Student: The target is an archaeal AraC effector-binding domain-containing protein, possibly just one domain of it: MEEITIVNVPPQQVVGKQKTGNYSLIPELLMQLAEYIMENNIAFAGMPTFVCHETSPECVKEANEKGTALVEVAWPVSGTVTGSGDIQVYTLPGGKMVRTVHRGPYETCEPTYLALFSWIEAHKLKISGFIREIFPNDPREVKPEEIITEILVPVE

The starting design is a 67-residue minibinder: QNARDRRRRERNKRILRWAFDTFKRGFRAFYRRYFGSDDDDDDDDIDEAMRKFEEEAEEFLDRFFGQ

A model of the two together, with the target as the first chain:
């Protein structure tokens, strides 16, 4: 795990879709966004993200079991973009975030998250929004130990 | 114009392949983190969802890029 730092992140225009259900909806929403972007010749501006609205592991498990999770997938886009129906154009907020980098397979990232949350607590910061993950390199083009996951936690 | 369109199409194909693979990895890891157990039935459900995702992603890429 690399050094933990505080950064200021710019806001990000996205196309996104939300649906209430269980998290098995995530691939469906991703494909619907991809289709919309391609059919409307919208310019990609980054990798898509899953936005988790449930605020604790207990909430995640309960919402999935009961089908009450607010499932949101968002895809960064550039240029002038309009939405249609359930596909909306909006801004993921920027601001002050705690940042670290995990190197290695994504499945090994739990210790990085634990260290990150312990650091945030030790520095008396308050988590103020959803966690973001950025994938700067293509996992098909690098060795597993070189896969990079950048983790951003909004704080105040 | 036609050269610009070809470059854009190739860029979009690369972005989509990258995005689908990355999202598949993340989704599997998310599901395993919160819903994985020693129970093999849970792992089989995750694996089936991933197989369906890969099939849909391949059909999507073929539809838009003809491979």
């Amino acid at each position: 795990m690399e050094e933990i730092t505080i950064v200021n992140v710019p806001p990000q225009q996205v196309v996104g879709k939300q649906k209430t259900g269980n998290y098995s909806l995530i691939p469906e929403l991703l494909m619907q966004l991809a289709e919309y972007i391609m059919e409307n010749n919208i310019a990609f501006a980054g990798m898509p993200t899953f936005v988790c609205h449930e605020t604790s592991p207990e909430c995640v498990k309960e919402a999935n079991e009961k089908g009450t999770a607010l499932v949101e997938v968002a895809w960064p886009v550039s240029g002038t973009v309009t939405g249609s129906g359930d596909i909306q154009v909006y801004t993921l907020p920027g601001g002050k975030m705690v940042r670290t980098v995990h190197r290695g397979p994504y499945e090994t990232c739990e210790p990085t998250y634990l260290a990150l949350f312990s650091w945030i607590e030790a520095h008396k910061l308050k988590i103020s929004g959803f966690i973001r993950e950025i994938f700067p390199n293509d996992p098909r083009e690098v060795k597993p130990e070189e896969i990079i996951t950048e983790i951003l936690v909004p704080v105040e | 114009q036609n050269a610009r369109d070809r470059r854009r199409r190739e860029r979009n194909k690369r972005i989509l392949r990258w995005a689908f693979d990355t999202f598949k990895r993340g989704f599997r890891a998310f599901y395993r983190r919160y819903f994985g157990s020693d129970d093999d039935d849970d792992d089989d459900d995750i694996d089936e969802a991933m197989r369906k995702f890969e099939e849909e992603a391949e059909e999507f890429l073929d539809r838009f890029f003809g491979q």

How does it sit on the target?

Tutor: Helix 1 makes most of the interface. Binder L16 and A19 lie against target W75, binder W18 against target M47 and the P136–D138 loop, and binder F23 among target I26, L30, P48 and F50. From helix 2, binder F53, F60 and F64 cover the target's helical surface from P27 to E39. All the structures and outcomes we discuss are computed predictions, not measurements.

Student: Does F35→D improve recognition of the target?

Tutor: No, predicted recognition is about the same. Binder F35, at the end of helix 1, rests on target Y23, V60, K61 and N64, whereas aspartate only grazes N64. The ring appears dispensable. The starting design remains the parent, meaning the best design so far, on which each trial builds.

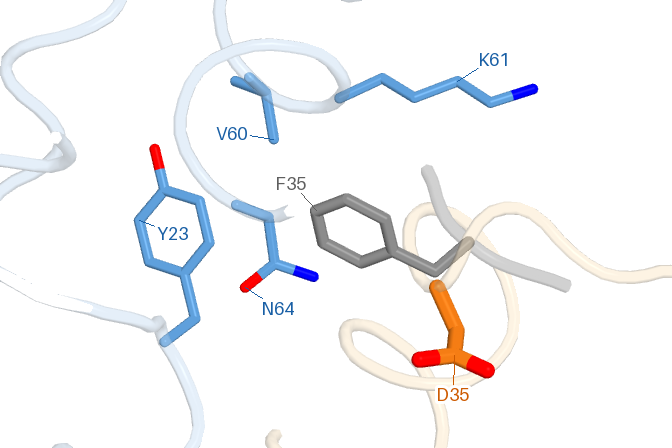
Binder F35→D beside target Y23, V60, K61 and N64, with the old side chain gray, the new one orange and target residues blue. The close-ups each come from a single predicted structure, whose polar contacts are dashed; the text goes by what most predictions agree on, which may be fewer bonds.

Student: F30→L/F35→E/F60→M would impair recognition. True?

Tutor: True, predicted recognition falls sharply. Binder residue 30 leaves target Y23 and F50 for Y106, and binder E35 finds no lasting partner. Binder M60 keeps target A34 and E35 and adds M31. Since an acid at binder position 35 is already tolerated, losing the F30 ring is a plausible cause, though it is not isolated.

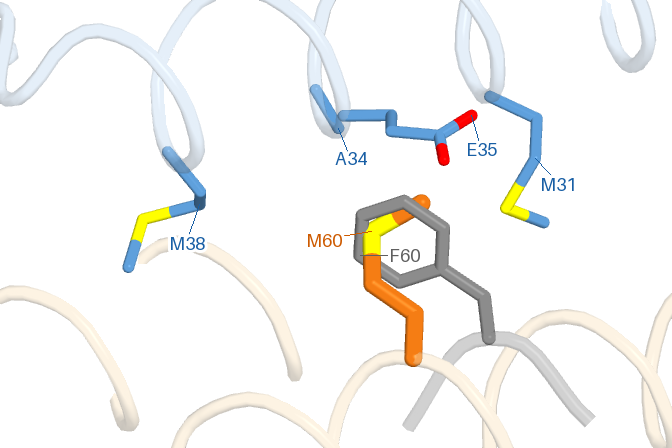
Binder F60→M with target M31, A34, E35 and M38.

Student: Is G26→K expected to keep, gain or lose binding?

Tutor: It is expected to gain binding. Binder G26, in helix 1, hardly reaches target Y106. Lysine lays its hydrocarbon stem against target F50, Y106 and F135 and forms a salt bridge with target E133. Filling this aromatic-lined space probably helps, and the charge may contribute. This becomes the parent.

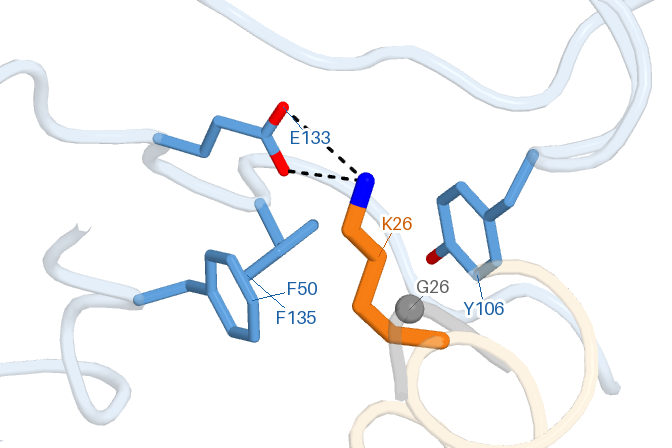
Binder G26→K with target F50, Y106, E133 and F135.

Student: Compared with the parent, does I15→Y/R25→L/A57→V bind better?

Tutor: No, predicted binding is on a par. Binder Y15 keeps target F44, adds M47, and hydrogen-bonds to target W75 and the G46 backbone. Binder L25 touches target Y106 and P139 as arginine does, and binder V57 meets target M31 more fully than alanine. However, binder N12 loses target F44 and binder L16 loses target M38, perhaps offsetting the gains. The parent stays.

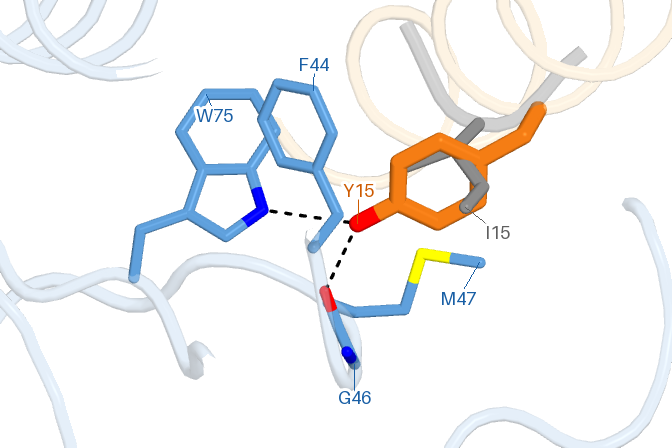
Binder I15→Y with target F44, G46, M47 and W75.

Student: Could F23→Y/R33→K/F60→Y boost binding?

Tutor: No, it is predicted to reduce binding. Binder Y23 keeps the phenylalanine's neighbours and adds hydrogen bonds to the backbone of target P48, T49 and F50. Binder K33 still meets target E110, while binder Y60 loses target A34. Burying a hydroxyl at binder position 23 may cost more in lost hydration than those bonds repay, but the other mutations could also be responsible.

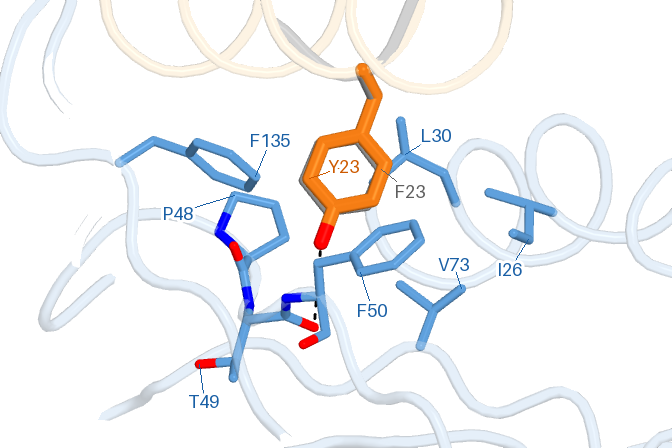
Binder F23→Y with target I26, L30, P48, T49, F50 and F135.

Student: If the binder carried L16→Q/F23→N/F64→H, would binding get stronger?

Tutor: No, predicted binding weakens greatly, and the binder cannot be placed reliably. In the parent, binder L16 touches target M38, F44 and W75, binder F23 fills the pocket around target L30 and F50, and binder F64 covers target M38 and E39. Making all three more polar probably removes too much hydrophobic packing.

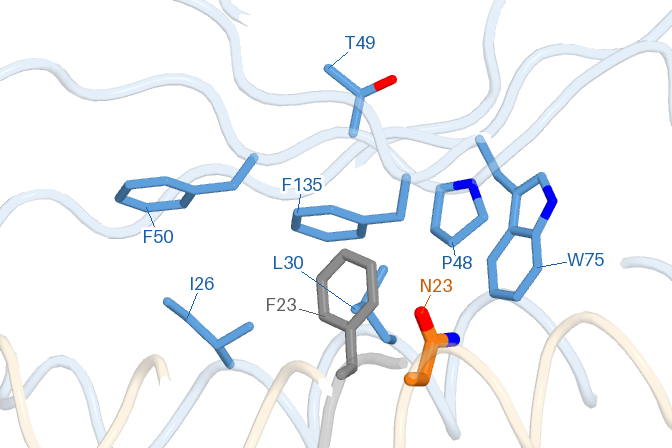
Binder F23→N with target I26, L30, P48, F50, W75 and F135.

Student: Does F53→Q confer better recognition?

Tutor: No, modelled recognition is essentially unaffected. On helix 2, the phenylalanine touches target P27 and M31, while glutamine keeps only P27. Binder R28 and R32 gain salt bridges to target E107, which may compensate. The mutation is not kept.

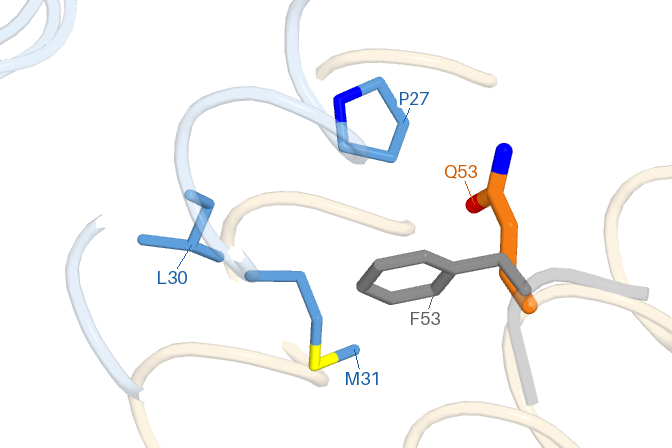
Binder F53→Q with target P27, L30 and M31.

Student: R25→Q/F35→M/F64→Y would impair recognition. True?

Tutor: Not true; predicted recognition stays steady. Binder Q25 retains target Y106 and P139, so that contact seems not to need a charge. Binder M35 holds target Y23 and N64 but releases V60 and K61. Binder Y64 adds a hydrogen bond to target E39, which loses its salt bridge with binder R63. The parent is unchanged.

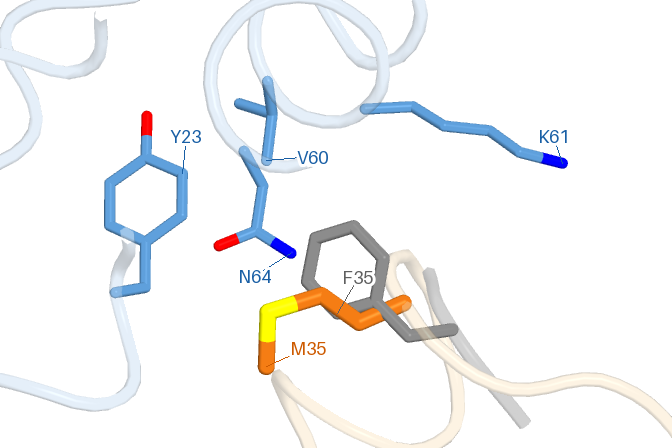
Binder F35→M with target Y23, V60, K61 and N64.

Student: Should A29→Y keep, gain or lose binding?

Tutor: It is predicted to keep it. The alanine in helix 1 touches target Y106 and E107, and tyrosine also reaches target C109. Meanwhile binder K26 loses target Y106 and F135, so the larger ring seems to trade one set of contacts for another. Alanine stays.

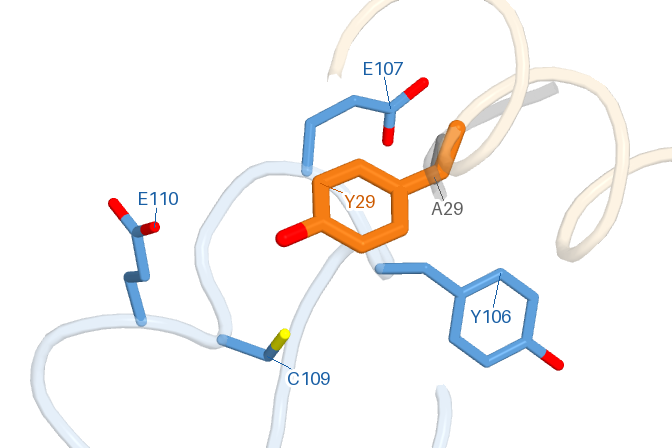
Binder A29→Y with target Y106, E107, C109 and E110.

Student: Against the parent, does R8→L improve binding?

Tutor: No, computed binding is comparable. Binder R8, early in helix 1, hydrogen-bonds to the backbone of target N41. Leucine's side chain cannot do that and makes no persistent contact, suggesting this peripheral bond is worth little. The parent stands.

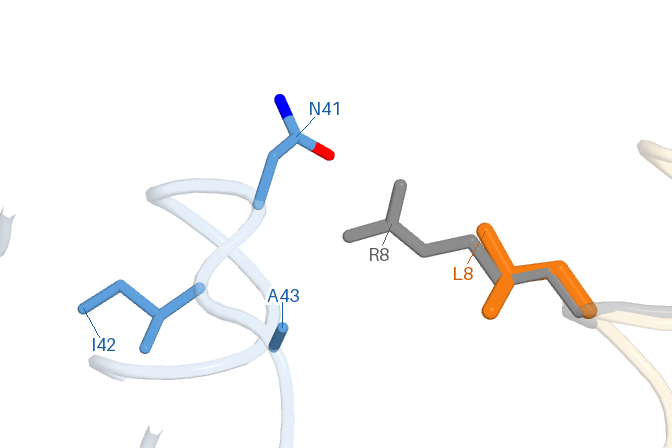
Binder R8→L with target N41, I42 and A43.

Student: Could D21→E/F35→L/L61→F boost binding?

Tutor: Yes, it is predicted to, and it becomes the parent. Binder D21 touches target R140 but sits near the like charge of target D138; glutamate keeps the contact without that close approach. Binder L35 retains target Y23 and N64, giving up V60 and K61. Binder residue 61 has no stable target contact in either form. Relief of repulsion is a reasonable guess, but no single mutation can take the credit.

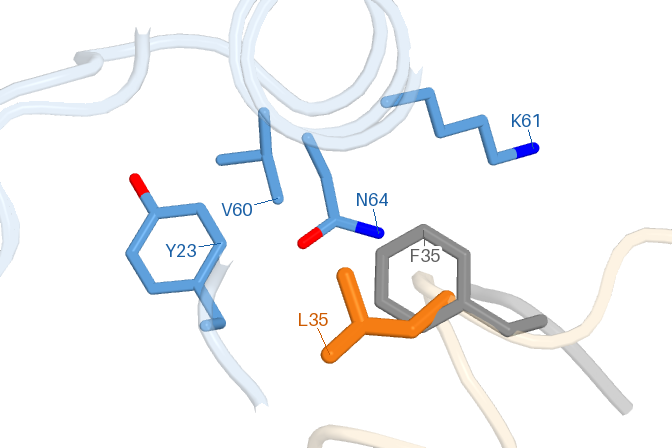
Binder F35→L with target Y23, V60, K61 and N64.

Student: With E56→D, would binding get stronger?

Tutor: No, it is expected to stay about the same. Either acid at this helix 2 position only brushes target M31, so shortening it changes little at the interface. It is not carried forward.

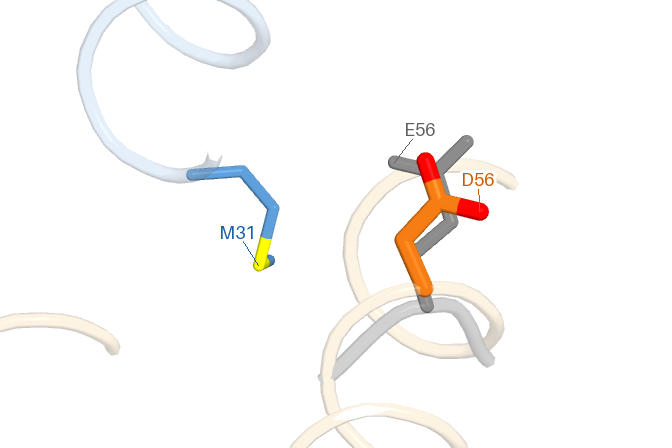
Binder E56→D with target M31.

Student: Does Y31→W/D45→E/E56→D improve recognition?

Tutor: No, predicted recognition hardly moves, and the parent stays. Binder Y31 has no regular partner in this parent, and tryptophan merely skims target S24. Binder residue 45 stays off the target, and binder D56 again just brushes target M31. These are conservative swaps at or beyond the rim.

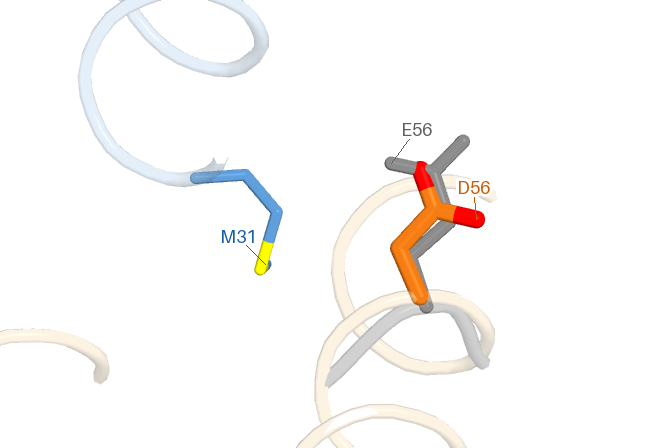
Binder E56→D, one of this trial's mutations, beside target M31.

Student: F23→I/R25→K/L35→M would impair recognition. True?

Tutor: True, predicted recognition declines. Binder I23 keeps target I26, L30 and F50 and adds P27, but loses P48, T49 and F135. Binder K25 preserves arginine's contacts, and binder M35 shifts from target Y23 and N64 to S24. Binder positions 25 and 35 tolerate other changes, so I suspect the short, branched isoleucine fits the pocket poorly.

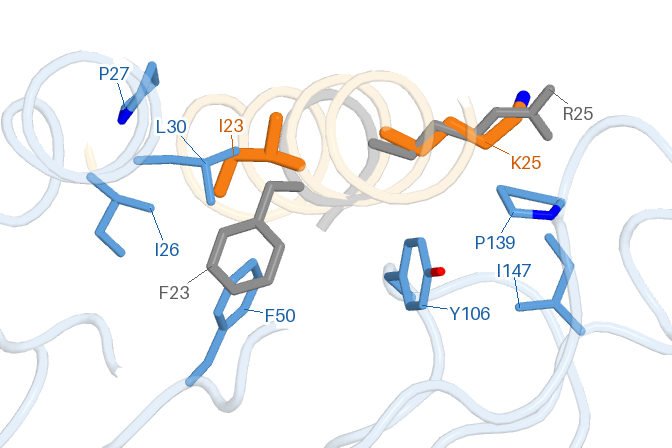
Binder F23→I/R25→K with target I26, P27, L30, F50, Y106 and P139.

Student: Is A3→E/F23→M/K26→V likely to keep, gain or lose binding?

Tutor: It is predicted to keep it, without replacing the parent. Binder residue 3 stays clear of the target. Binder M23 loses target I26 and F135 but, unlike isoleucine, still reaches P48 and T49. Binder V26 keeps target F50, Y106 and F135 without the bridge to E133. That suggests filling this space matters more than charge, although the mutations could offset one another.

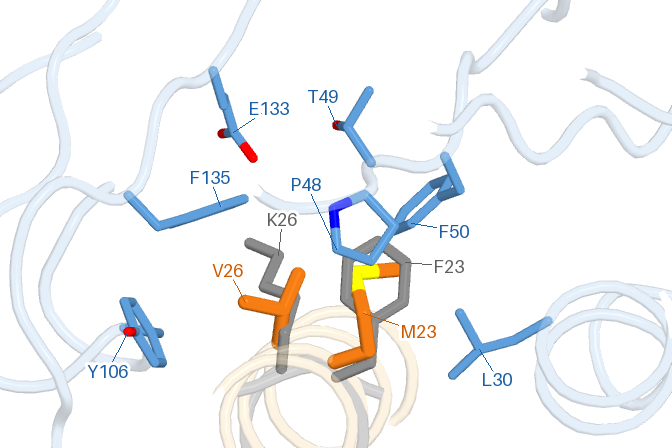
Binder F23→M/K26→V with target L30, P48, T49, F50, Y106, E133 and F135.

Student: Compared with the parent, does N12→A/R17→L/L35→A bind better?

Tutor: No, predicted binding declines. Binder A12 keeps target F44 but loses M38, while binder A35 loses target Y23 and scarcely reaches N64. Binder residue 17 only grazes target R140 either way. Trimming both ends of helix 1's contact surface may be the cost, though the neutral F35→D trial argues against blaming position 35 alone.

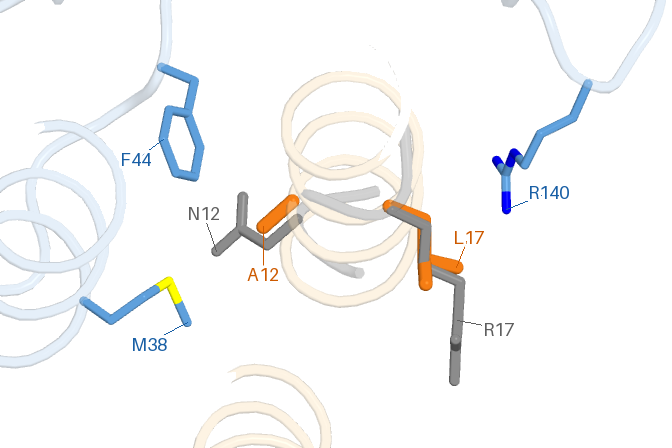
Binder N12→A/R17→L with target M38, F44 and R140.

Student: Could W18→V/A29→Y/F53→L boost binding?

Tutor: No, predicted binding drops steeply. Binder W18 spans target M47, P136, N137 and D138 and hydrogen-bonds to the N137 backbone; valine keeps only M47 and D138. Binder Y29 loses target Y106, and binder L53 loses target L30 and M31. Since A29→Y and F53→Q are each tolerated in an earlier parent, the missing tryptophan is the leading suspect, though unproven.

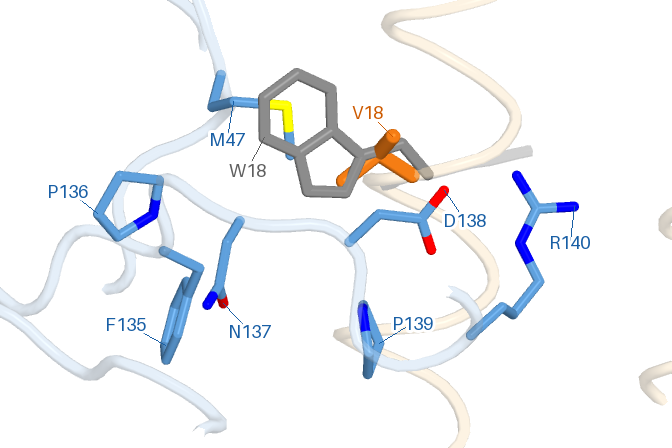
Binder W18→V with target M47 and the loop from F135 to R140.

Student: Which design is best overall?

Tutor: The one carrying D21→E/G26→K/F35→L/L61→F, which has a confidently modelled interface and is predicted to bind better than the start: QNARDRRRRERNKRILRWAFETFKRKFRAFYRRYLGSDDDDDDDDIDEAMRKFEEEAEEFFDRFFGQ

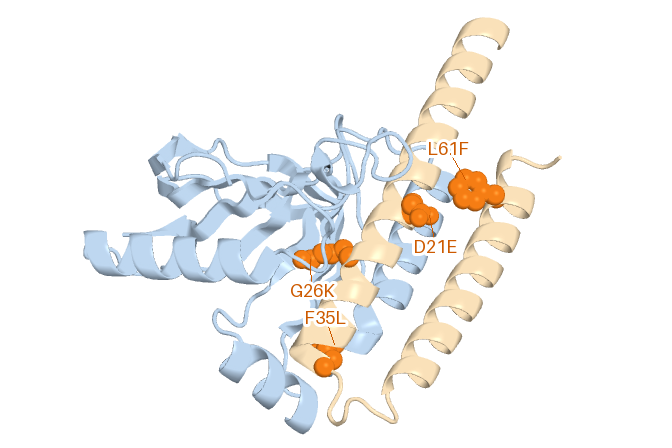
The final complex, with the target pale blue, the binder pale orange and side chains that differ from the start as orange spheres.

Student: What does this target want from a binder?

Tutor: The predictions favor a largely hydrophobic helix 1 face, with binder L16, A19 and F20 alongside a long nonpolar residue at position 23, phenylalanine or possibly methionine. The clearest lesson is to fill binder position 26, against target F50, Y106 and F135. Lysine does so while pairing with target E133, and valine may suffice.

Combined mutations suggest keeping binder W18 on the target's P136–D138 loop and binder F30 against target Y23 and F50, and perhaps choosing glutamate at binder position 21, beside target R140. On helix 2, binder F60 and F64 cover the surface around target M38. Binder positions 8, 25, 35, 53 and 56 appear more permissive.

The predictions disfavor designs with polar or short, branched residues at binder position 23, smaller replacements for the rings at 18 and 30, or several edge contacts trimmed together. Extra hydrogen bonds bring no reliable predicted gain, so preserve the central packing first.